# Mutations in an antibody Fv designed against an AbiEii/AbiGii family protein

The target is a bacterial nucleotidyl transferase of the AbiEii/AbiGii toxin family.

Target sequence: MNMKTLAEKIETIIKRNIATTRMRDFYDVYILYKLYEEKINIETLKEAIKNTSRKRNSQKDMDDYDEILEDIITDEYLRQNWENYLRDNPYVGDLLFDETINVLSEILNSIYK

Starting Fv, numbered sequentially along each chain: VH: EVKLHQSGAELVNPGASVKISCKAPGYDLNELPVEWVKQRPGHGLEWIGEIYPLLGVSNYNEKFKDKATFTADTSSNTAYMQLSSLTSDDSAVYYCAKDDFLYWGQGTTVTVSS VL: DIELTQSPSSMYASLGERVTITCKASQDVKKSLNWFQQKPGKSPKTLIYHADELADGVPSRFSGSGSGQDYSLIISSLEFEDMGIYYCLQNDVNPVTFGGGTKLELK

All structures and binding outcomes here come from computational prediction, not measurement.

## Round 1: heavy-chain P33S + V57I

As a result of heavy-chain P33S + V57I, predicted affinity is essentially neither gained nor lost. S33 and heavy-chain Y52 gain hydrogen bonds to target R24, and I57 meets target Y91 as valine did. Heavy-chain L32 loses contact with target T5, possibly offsetting the gains. The starting design remains the reference.

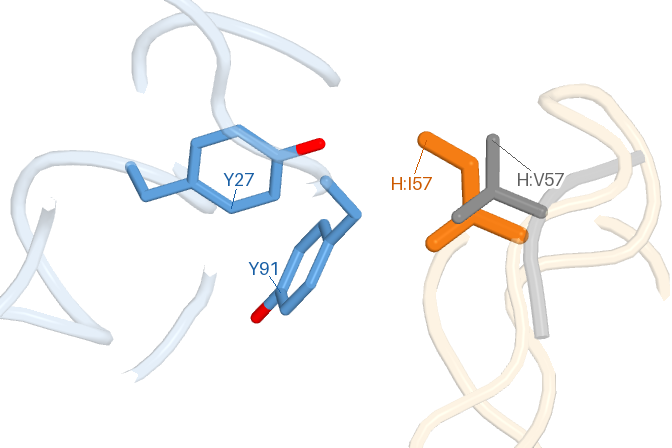
Heavy-chain V57I beside target Y27 and Y91, with the old side chain gray, the new one orange and target residues blue. In every panel, a dashed line is a polar contact in that particular model; the text goes by what most predictions agree on, which may be fewer bonds.

## Round 2: heavy-chain Y27L + Y52F

Heavy-chain Y27L + Y52F probably leaves the modelled binder holding the target far less tightly. No reliable complex emerges. In the reference, heavy-chain Y27 only grazes target N2, whereas Y52 lies against target Y27 and Y91 and hydrogen-bonds to target D28. Phenylalanine lacks the hydroxyl for that bond, a plausible but unisolated cause.

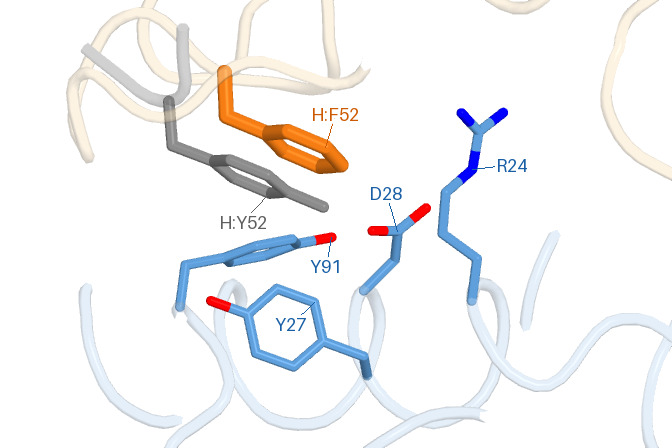
Heavy-chain Y52F with target R24, Y27, D28 and Y91.

## Round 3: heavy-chain Y27F + D28E + L54Y, light-chain D52R

The heavy-chain Y27F + D28E + L54Y, light-chain D52R variant looks like a worse binder than the reference in prediction. Its placement is uncertain. Of the replaced residues, only L54 in CDR-H2 makes substantial contact, against target Y36. Tyrosine may fit poorly there, but the mutations cannot be separated.

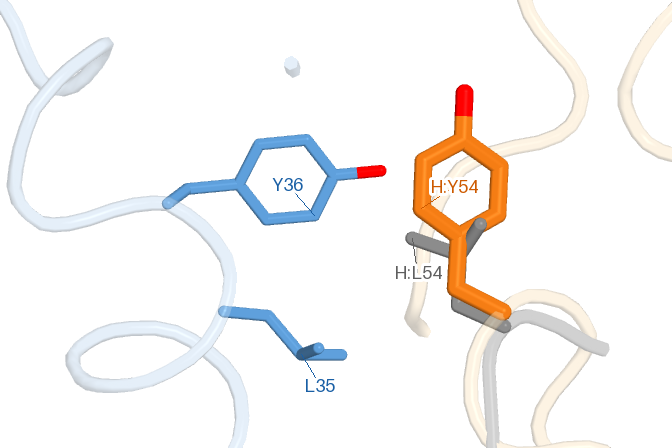
Heavy-chain L54Y with target L35 and Y36.

## Round 4: heavy-chain Y27V + D100F

As a result of heavy-chain Y27V + D100F, much predicted affinity is lost. No dependable binding mode is found. D100 in CDR-H3 normally forms salt bridges with target K9 and R22, despite the nearby like charge of target D25. Phenylalanine cannot pair with these basic residues, although Y27V may also contribute.

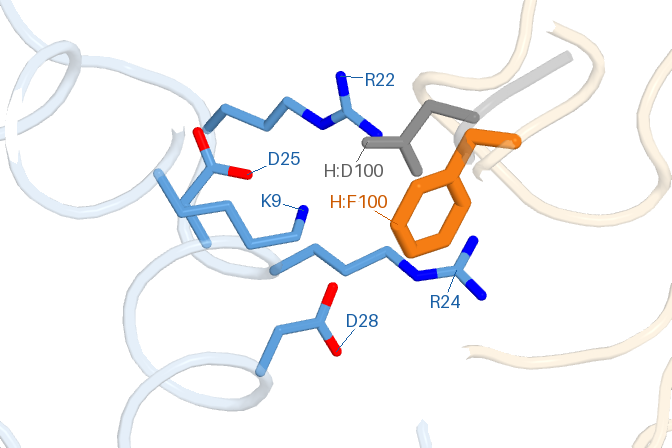
Heavy-chain D100F with target K9, R22, R24, D25 and D28.

## Round 5: light-chain K30Y + K31N

Light-chain K30Y + K31N probably leaves the modelled binder holding the target about as tightly. In CDR-L1, Y30 rests against target T21 where lysine met target T20, and N31 only brushes target R16, as before. One surface contact appears to replace another, and the pair is not retained.

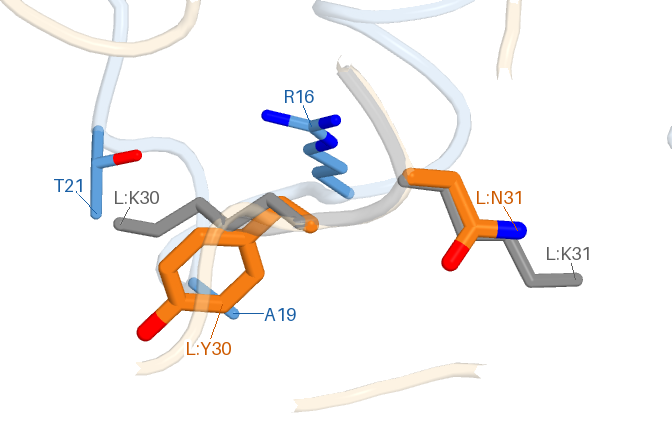
Light-chain K30Y + K31N near target R16, A19 and T21, with the old binder laid onto the new pose.

## Round 6: heavy-chain E31G, light-chain D92L

The heavy-chain E31G, light-chain D92L variant looks like a better binder than the reference in prediction. Glycine gives up the glutamate's contacts with target M1, N2, L32 and Y36, but its backbone hydrogen-bonds to target Y36, as heavy-chain D28 now does too. In CDR-L3, L92 reaches target T21, where aspartate had no stable partner. Light-chain K30 also meets target T21 and bonds to target Y77.

Removing an acid from a partly hydrophobic patch and adding a nonpolar contact could each help. Both mutations enter the reference.

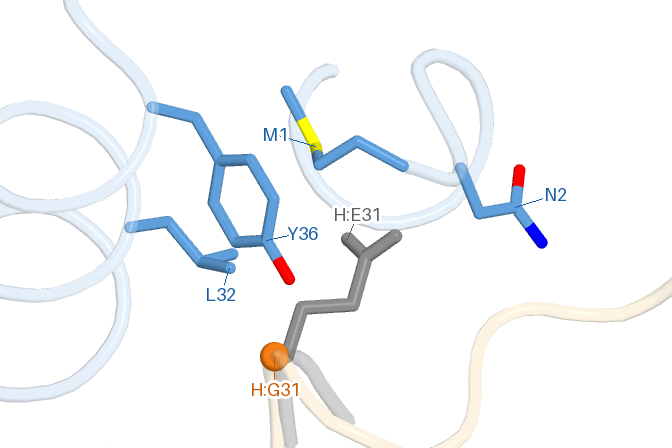
Heavy-chain E31G with target M1, N2, L32 and Y36.

## Round 7: heavy-chain L32S, light-chain D56Y

As a result of heavy-chain L32S and light-chain D56Y, predicted affinity falls sharply. The complex cannot be placed reliably. Serine is too small to reproduce leucine's packing against target K9, D28 and L32, and tyrosine lacks the charge for D56's salt bridges with target K4 and K55. Either loss could be responsible.

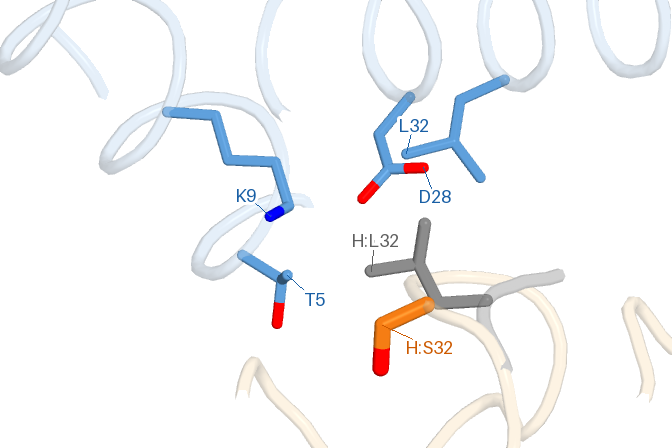
Heavy-chain L32S with target T5, K9, D28 and L32.

## Round 8: light-chain K30Y + K31N

On the current reference, light-chain K30Y + K31N probably leaves the modelled binder holding the target less tightly. Y30 keeps the contact with target T21 but loses lysine's hydrogen bond to target Y77, while N31 still only skims target R16. Heavy-chain D100 also loses a salt bridge to target R24. Neither interaction is present in the starting design, which may explain why the same pair is neutral in round 5.

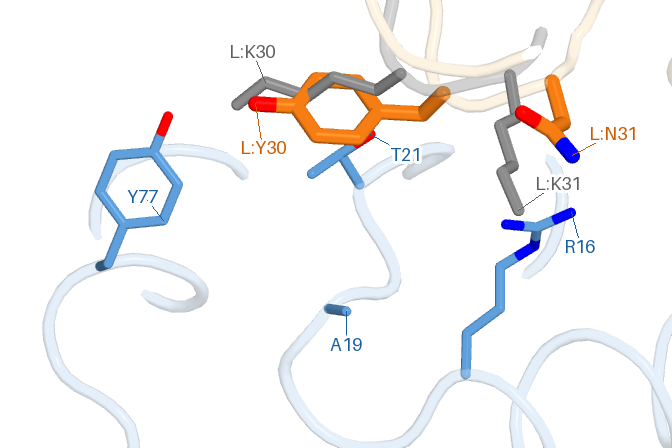
Light-chain K30Y + K31N with target R16, A19, T21 and Y77.

## Round 9: heavy-chain Y27W + L54N + D100S, light-chain K31M

The heavy-chain Y27W + L54N + D100S, light-chain K31M variant looks like a far worse binder than the reference in prediction. S100 forfeits the salt bridges to target K9, R22 and R24, a likely major cost. W27 loses target N2, and N54 keeps target L35 but loses Y36, as does the heavy-chain G31 backbone. M31 remains marginal.

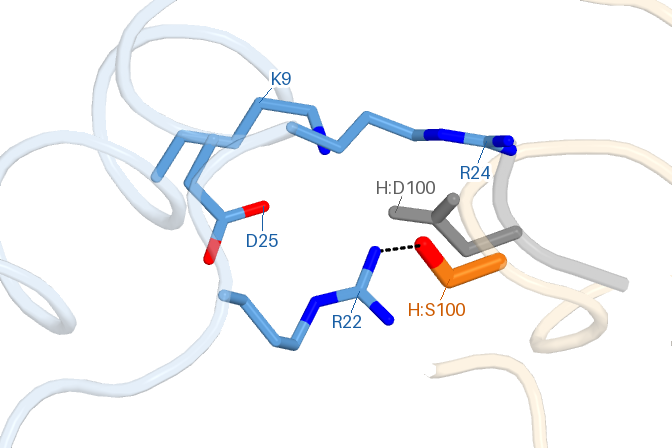
Heavy-chain D100S with target K9, R22, R24 and D25.

## Round 10: heavy-chain E35Y + L55Y + D100E, light-chain K31D

As a result of heavy-chain E35Y + L55Y + D100E and light-chain K31D, much predicted affinity is lost. Y35 and E100 both lose salt bridges to target R24, although E100 retains target K9 and R22. Y55 keeps target L35 but loses I31, and light-chain E53 separates from target K15. A new salt bridge from D31 to target R16 apparently cannot compensate.

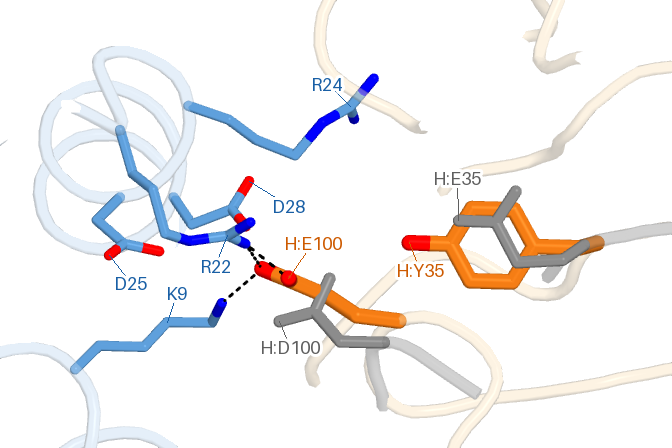
Heavy-chain D100E + E35Y with target K9, R22, R24, D25 and D28.

## Round 11: heavy-chain Y27Q + E50N + Y52F, light-chain E53W

Heavy-chain Y27Q + E50N + Y52F with light-chain E53W probably leaves the modelled binder holding the target far less tightly. No trustworthy pose results. The mutations remove the acids paired with target R24 (E50) and with target K15 and R56 (E53), the hydroxyl bonded to target D28, and the ring against target N2. These losses may compound.

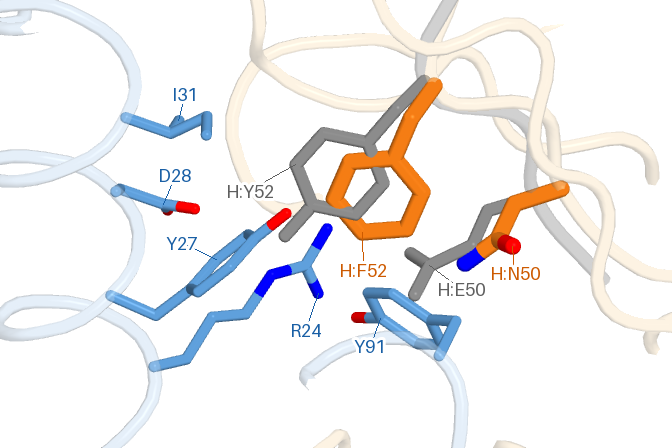
Heavy-chain Y52F + E50N with target R24, Y27, D28, I31 and Y91.

## Round 12: heavy-chain F101M, light-chain A55K

The heavy-chain F101M, light-chain A55K variant looks like a better binder than the reference in prediction. Neither position, in CDR-H3 and CDR-L2 respectively, contacts the target consistently before or after. Heavy-chain E35 even loses its salt bridge to target R24, and light-chain K30 its bond to target Y77. The contacts do not explain the gain. Both mutations are carried forward.

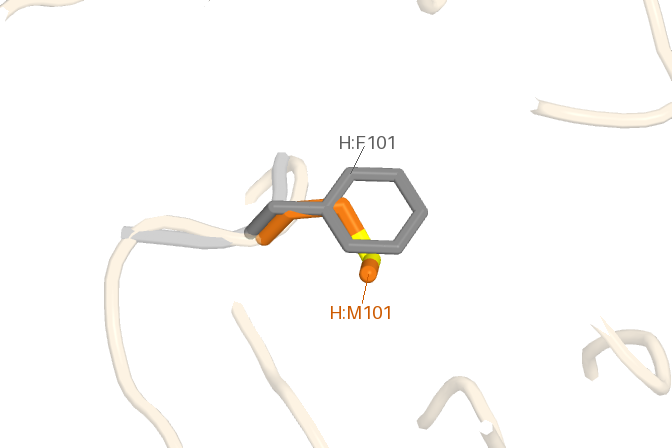
Heavy-chain F101M, with no target residue close enough to draw.

## Round 13: heavy-chain P33Q + N59V + D99Y, light-chain H50E

As a result of heavy-chain P33Q + N59V + D99Y and light-chain H50E, predicted affinity is lost. Q33 gains a hydrogen bond to target R24, V59 stays against target Y91, and E50 trades packing against target T12 for a salt bridge to target R16. Y99 touches target N2 and T5 but loses aspartate's hydrogen bonds to them. The losses may outweigh the gains, though no single cause is isolated.

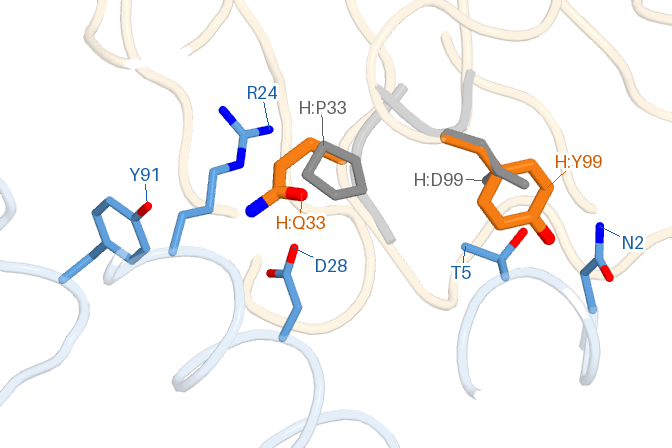
Heavy-chain D99Y + P33Q with target N2, T5, R24, D28 and Y91.

## Round 14: heavy-chain E50L + Y52K + D100E, light-chain E53Q

Heavy-chain E50L + Y52K + D100E with light-chain E53Q probably leaves the modelled binder holding the target far less tightly. E100 preserves aspartate's salt bridges, suggesting that the damage lies elsewhere. L50 loses the salt bridge to target R24, and K52 bonds to target Y91 but abandons target Y27 and D28. Q53 exchanges salt bridges with target K15 and R56 for a hydrogen bond to R56.

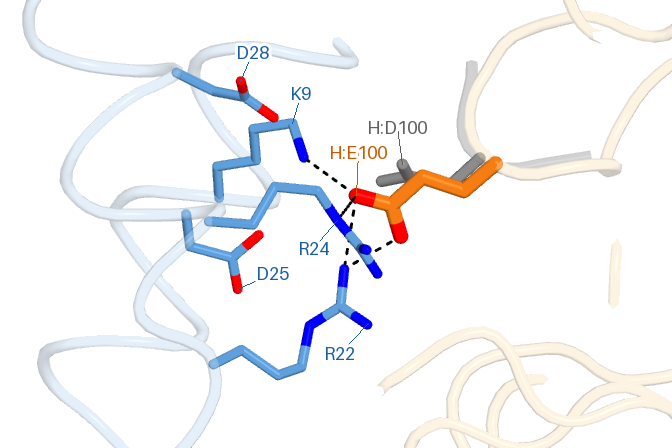
Heavy-chain D100E with target K9, R22, R24, D25 and D28.

## Round 15: heavy-chain N30L + P33A, light-chain S32A + E53D

The heavy-chain N30L + P33A, light-chain S32A + E53D variant looks like a better binder than the reference in prediction. A32 settles against target R22, which serine only grazed. The shorter D53 releases target K15 but keeps the salt bridge to target R56.

L30 and A33 remain peripheral, yet their CDR-H1 neighbours gain contacts: heavy-chain Y27 bonds to target T5, the heavy-chain D28 backbone bonds to target N2, and heavy-chain L32 meets target K9. The loop may seat better, despite losing the bond from heavy-chain G31 to target Y36. All four mutations join the reference, with no individual credit assignable.

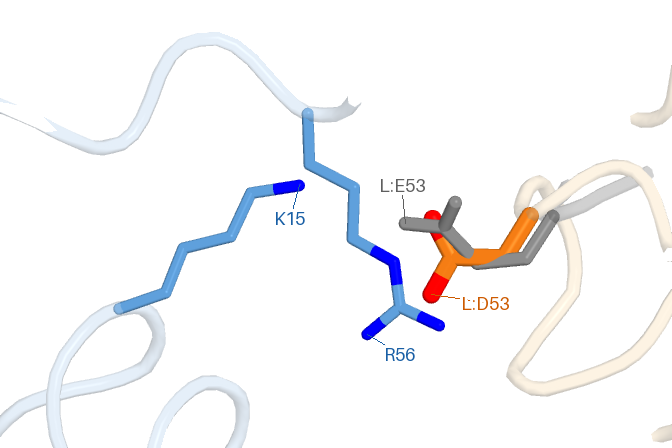
Light-chain E53D with target K15 and R56.

## Round 16: heavy-chain Y27T, light-chain H50E

As a result of heavy-chain Y27T and light-chain H50E, predicted affinity drops steeply. T27 no longer reaches target N2 or T5, and heavy-chain D28 and L32 lose their recently gained contacts. E50 forms salt bridges with target R16 and R22 but gives up histidine's packing against target T12. As in round 13, added charge pairs do not rescue the variant.

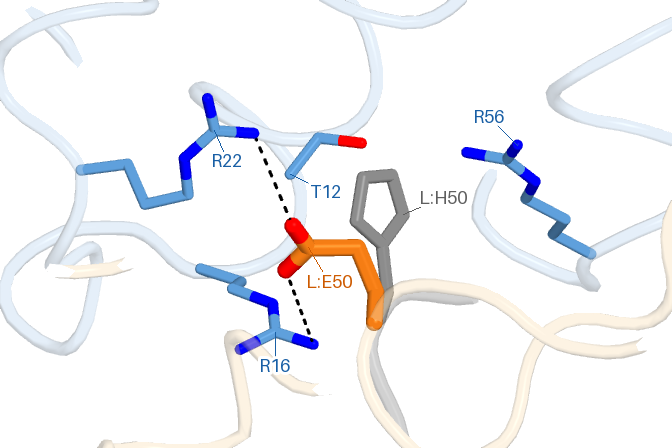
Light-chain H50E with target T12, R16, R22 and R56.

## Round 17: heavy-chain V57M + D100Q, light-chain K30R + N94E

Heavy-chain V57M + D100Q with light-chain K30R + N94E probably leaves the modelled binder holding the target far less tightly. Its position on the target is unresolved. Neutral glutamine cannot replace D100's salt bridges, consistent with rounds 4 and 9. Disturbing V57 against target Y91, or K30 against target T21 and Y77, could add to the loss; N94 makes only faint contact in the reference.

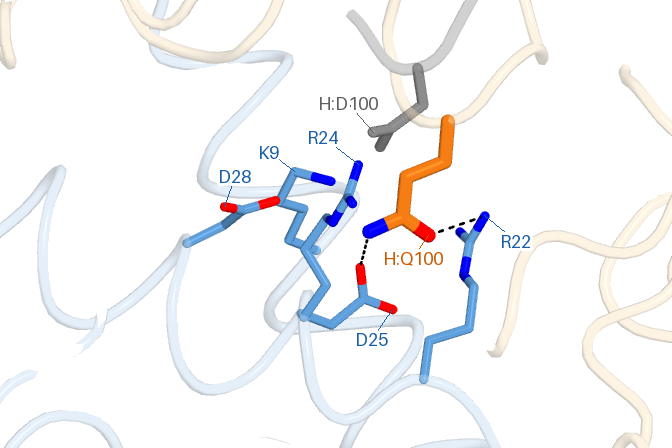
Heavy-chain D100Q with target K9, R22, R24, D25 and D28.

## Round 18: heavy-chain D28I, light-chain Y49L

The heavy-chain D28I, light-chain Y49L variant looks like a far worse binder than the reference in prediction. D28 hydrogen-bonds to target M1, N2 and Y36, and framework Y49 to target E8 and R56. Neither aliphatic replacement holds a stable contact, suggesting that polar groups matter at one or both sites.

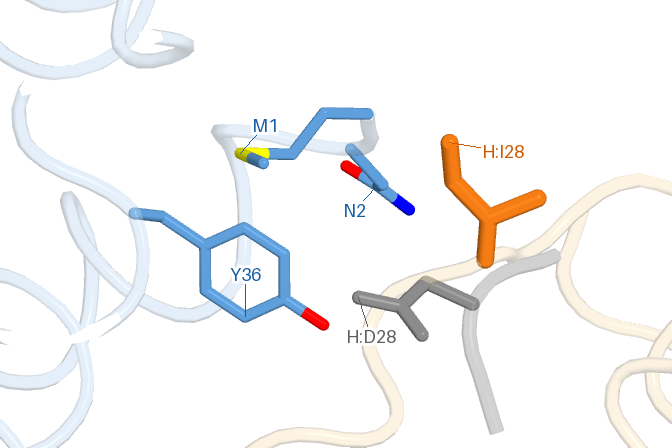
Heavy-chain D28I with target M1, N2 and Y36.

## Final design and target preferences

The best design is that of round 15, predicted to bind far better than the start, with a confidently modelled interface. It carries heavy-chain N30L + E31G + P33A + F101M and light-chain S32A + E53D + A55K + D92L.

Final sequence: VH: EVKLHQSGAELVNPGASVKISCKAPGYDLLGLAVEWVKQRPGHGLEWIGEIYPLLGVSNYNEKFKDKATFTADTSSNTAYMQLSSLTSDDSAVYYCAKDDMLYWGQGTTVTVSS VL: DIELTQSPSSMYASLGERVTITCKASQDVKKALNWFQQKPGKSPKTLIYHADDLKDGVPSRFSGSGSGQDYSLIISSLEFEDMGIYYCLQNLVNPVTFGGGTKLELK

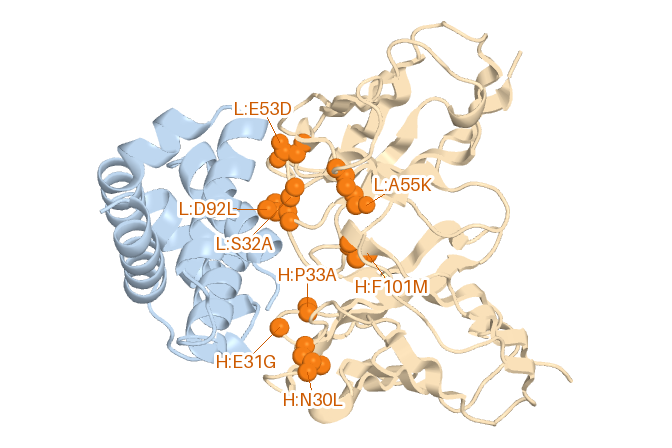
The final complex, with the target pale blue, the binder pale orange and side chains that differ from the start as orange spheres.

Because mutations always come in groups, individual preferences are inferred. The predictions favor acids facing the target's basic residues: heavy-chain D100 at K9, R22 and R24, heavy-chain E50 at R24, light-chain D53 at R56, and light-chain D56 at K4 and K55.

They also favor hydrogen-bonding side chains: tyrosines at heavy-chain 27 and 52 and light-chain 49, aspartates at heavy-chain 28 and 99, and lysine at light-chain 30. Aliphatic heavy-chain L32, L54, L55 and V57 suit target I31, L32, L35, Y36 and Y91, while nonpolar light-chain A32 and L92 rest against target R22. Small residues at heavy-chain 31 and 33 accompany predicted gains.

The changes to avoid are neutralizing the paired acids, replacing those tyrosines, putting polar or bulky aromatic residues in place of the heavy-chain leucines, and sacrificing established contacts for new salt bridges to target R16.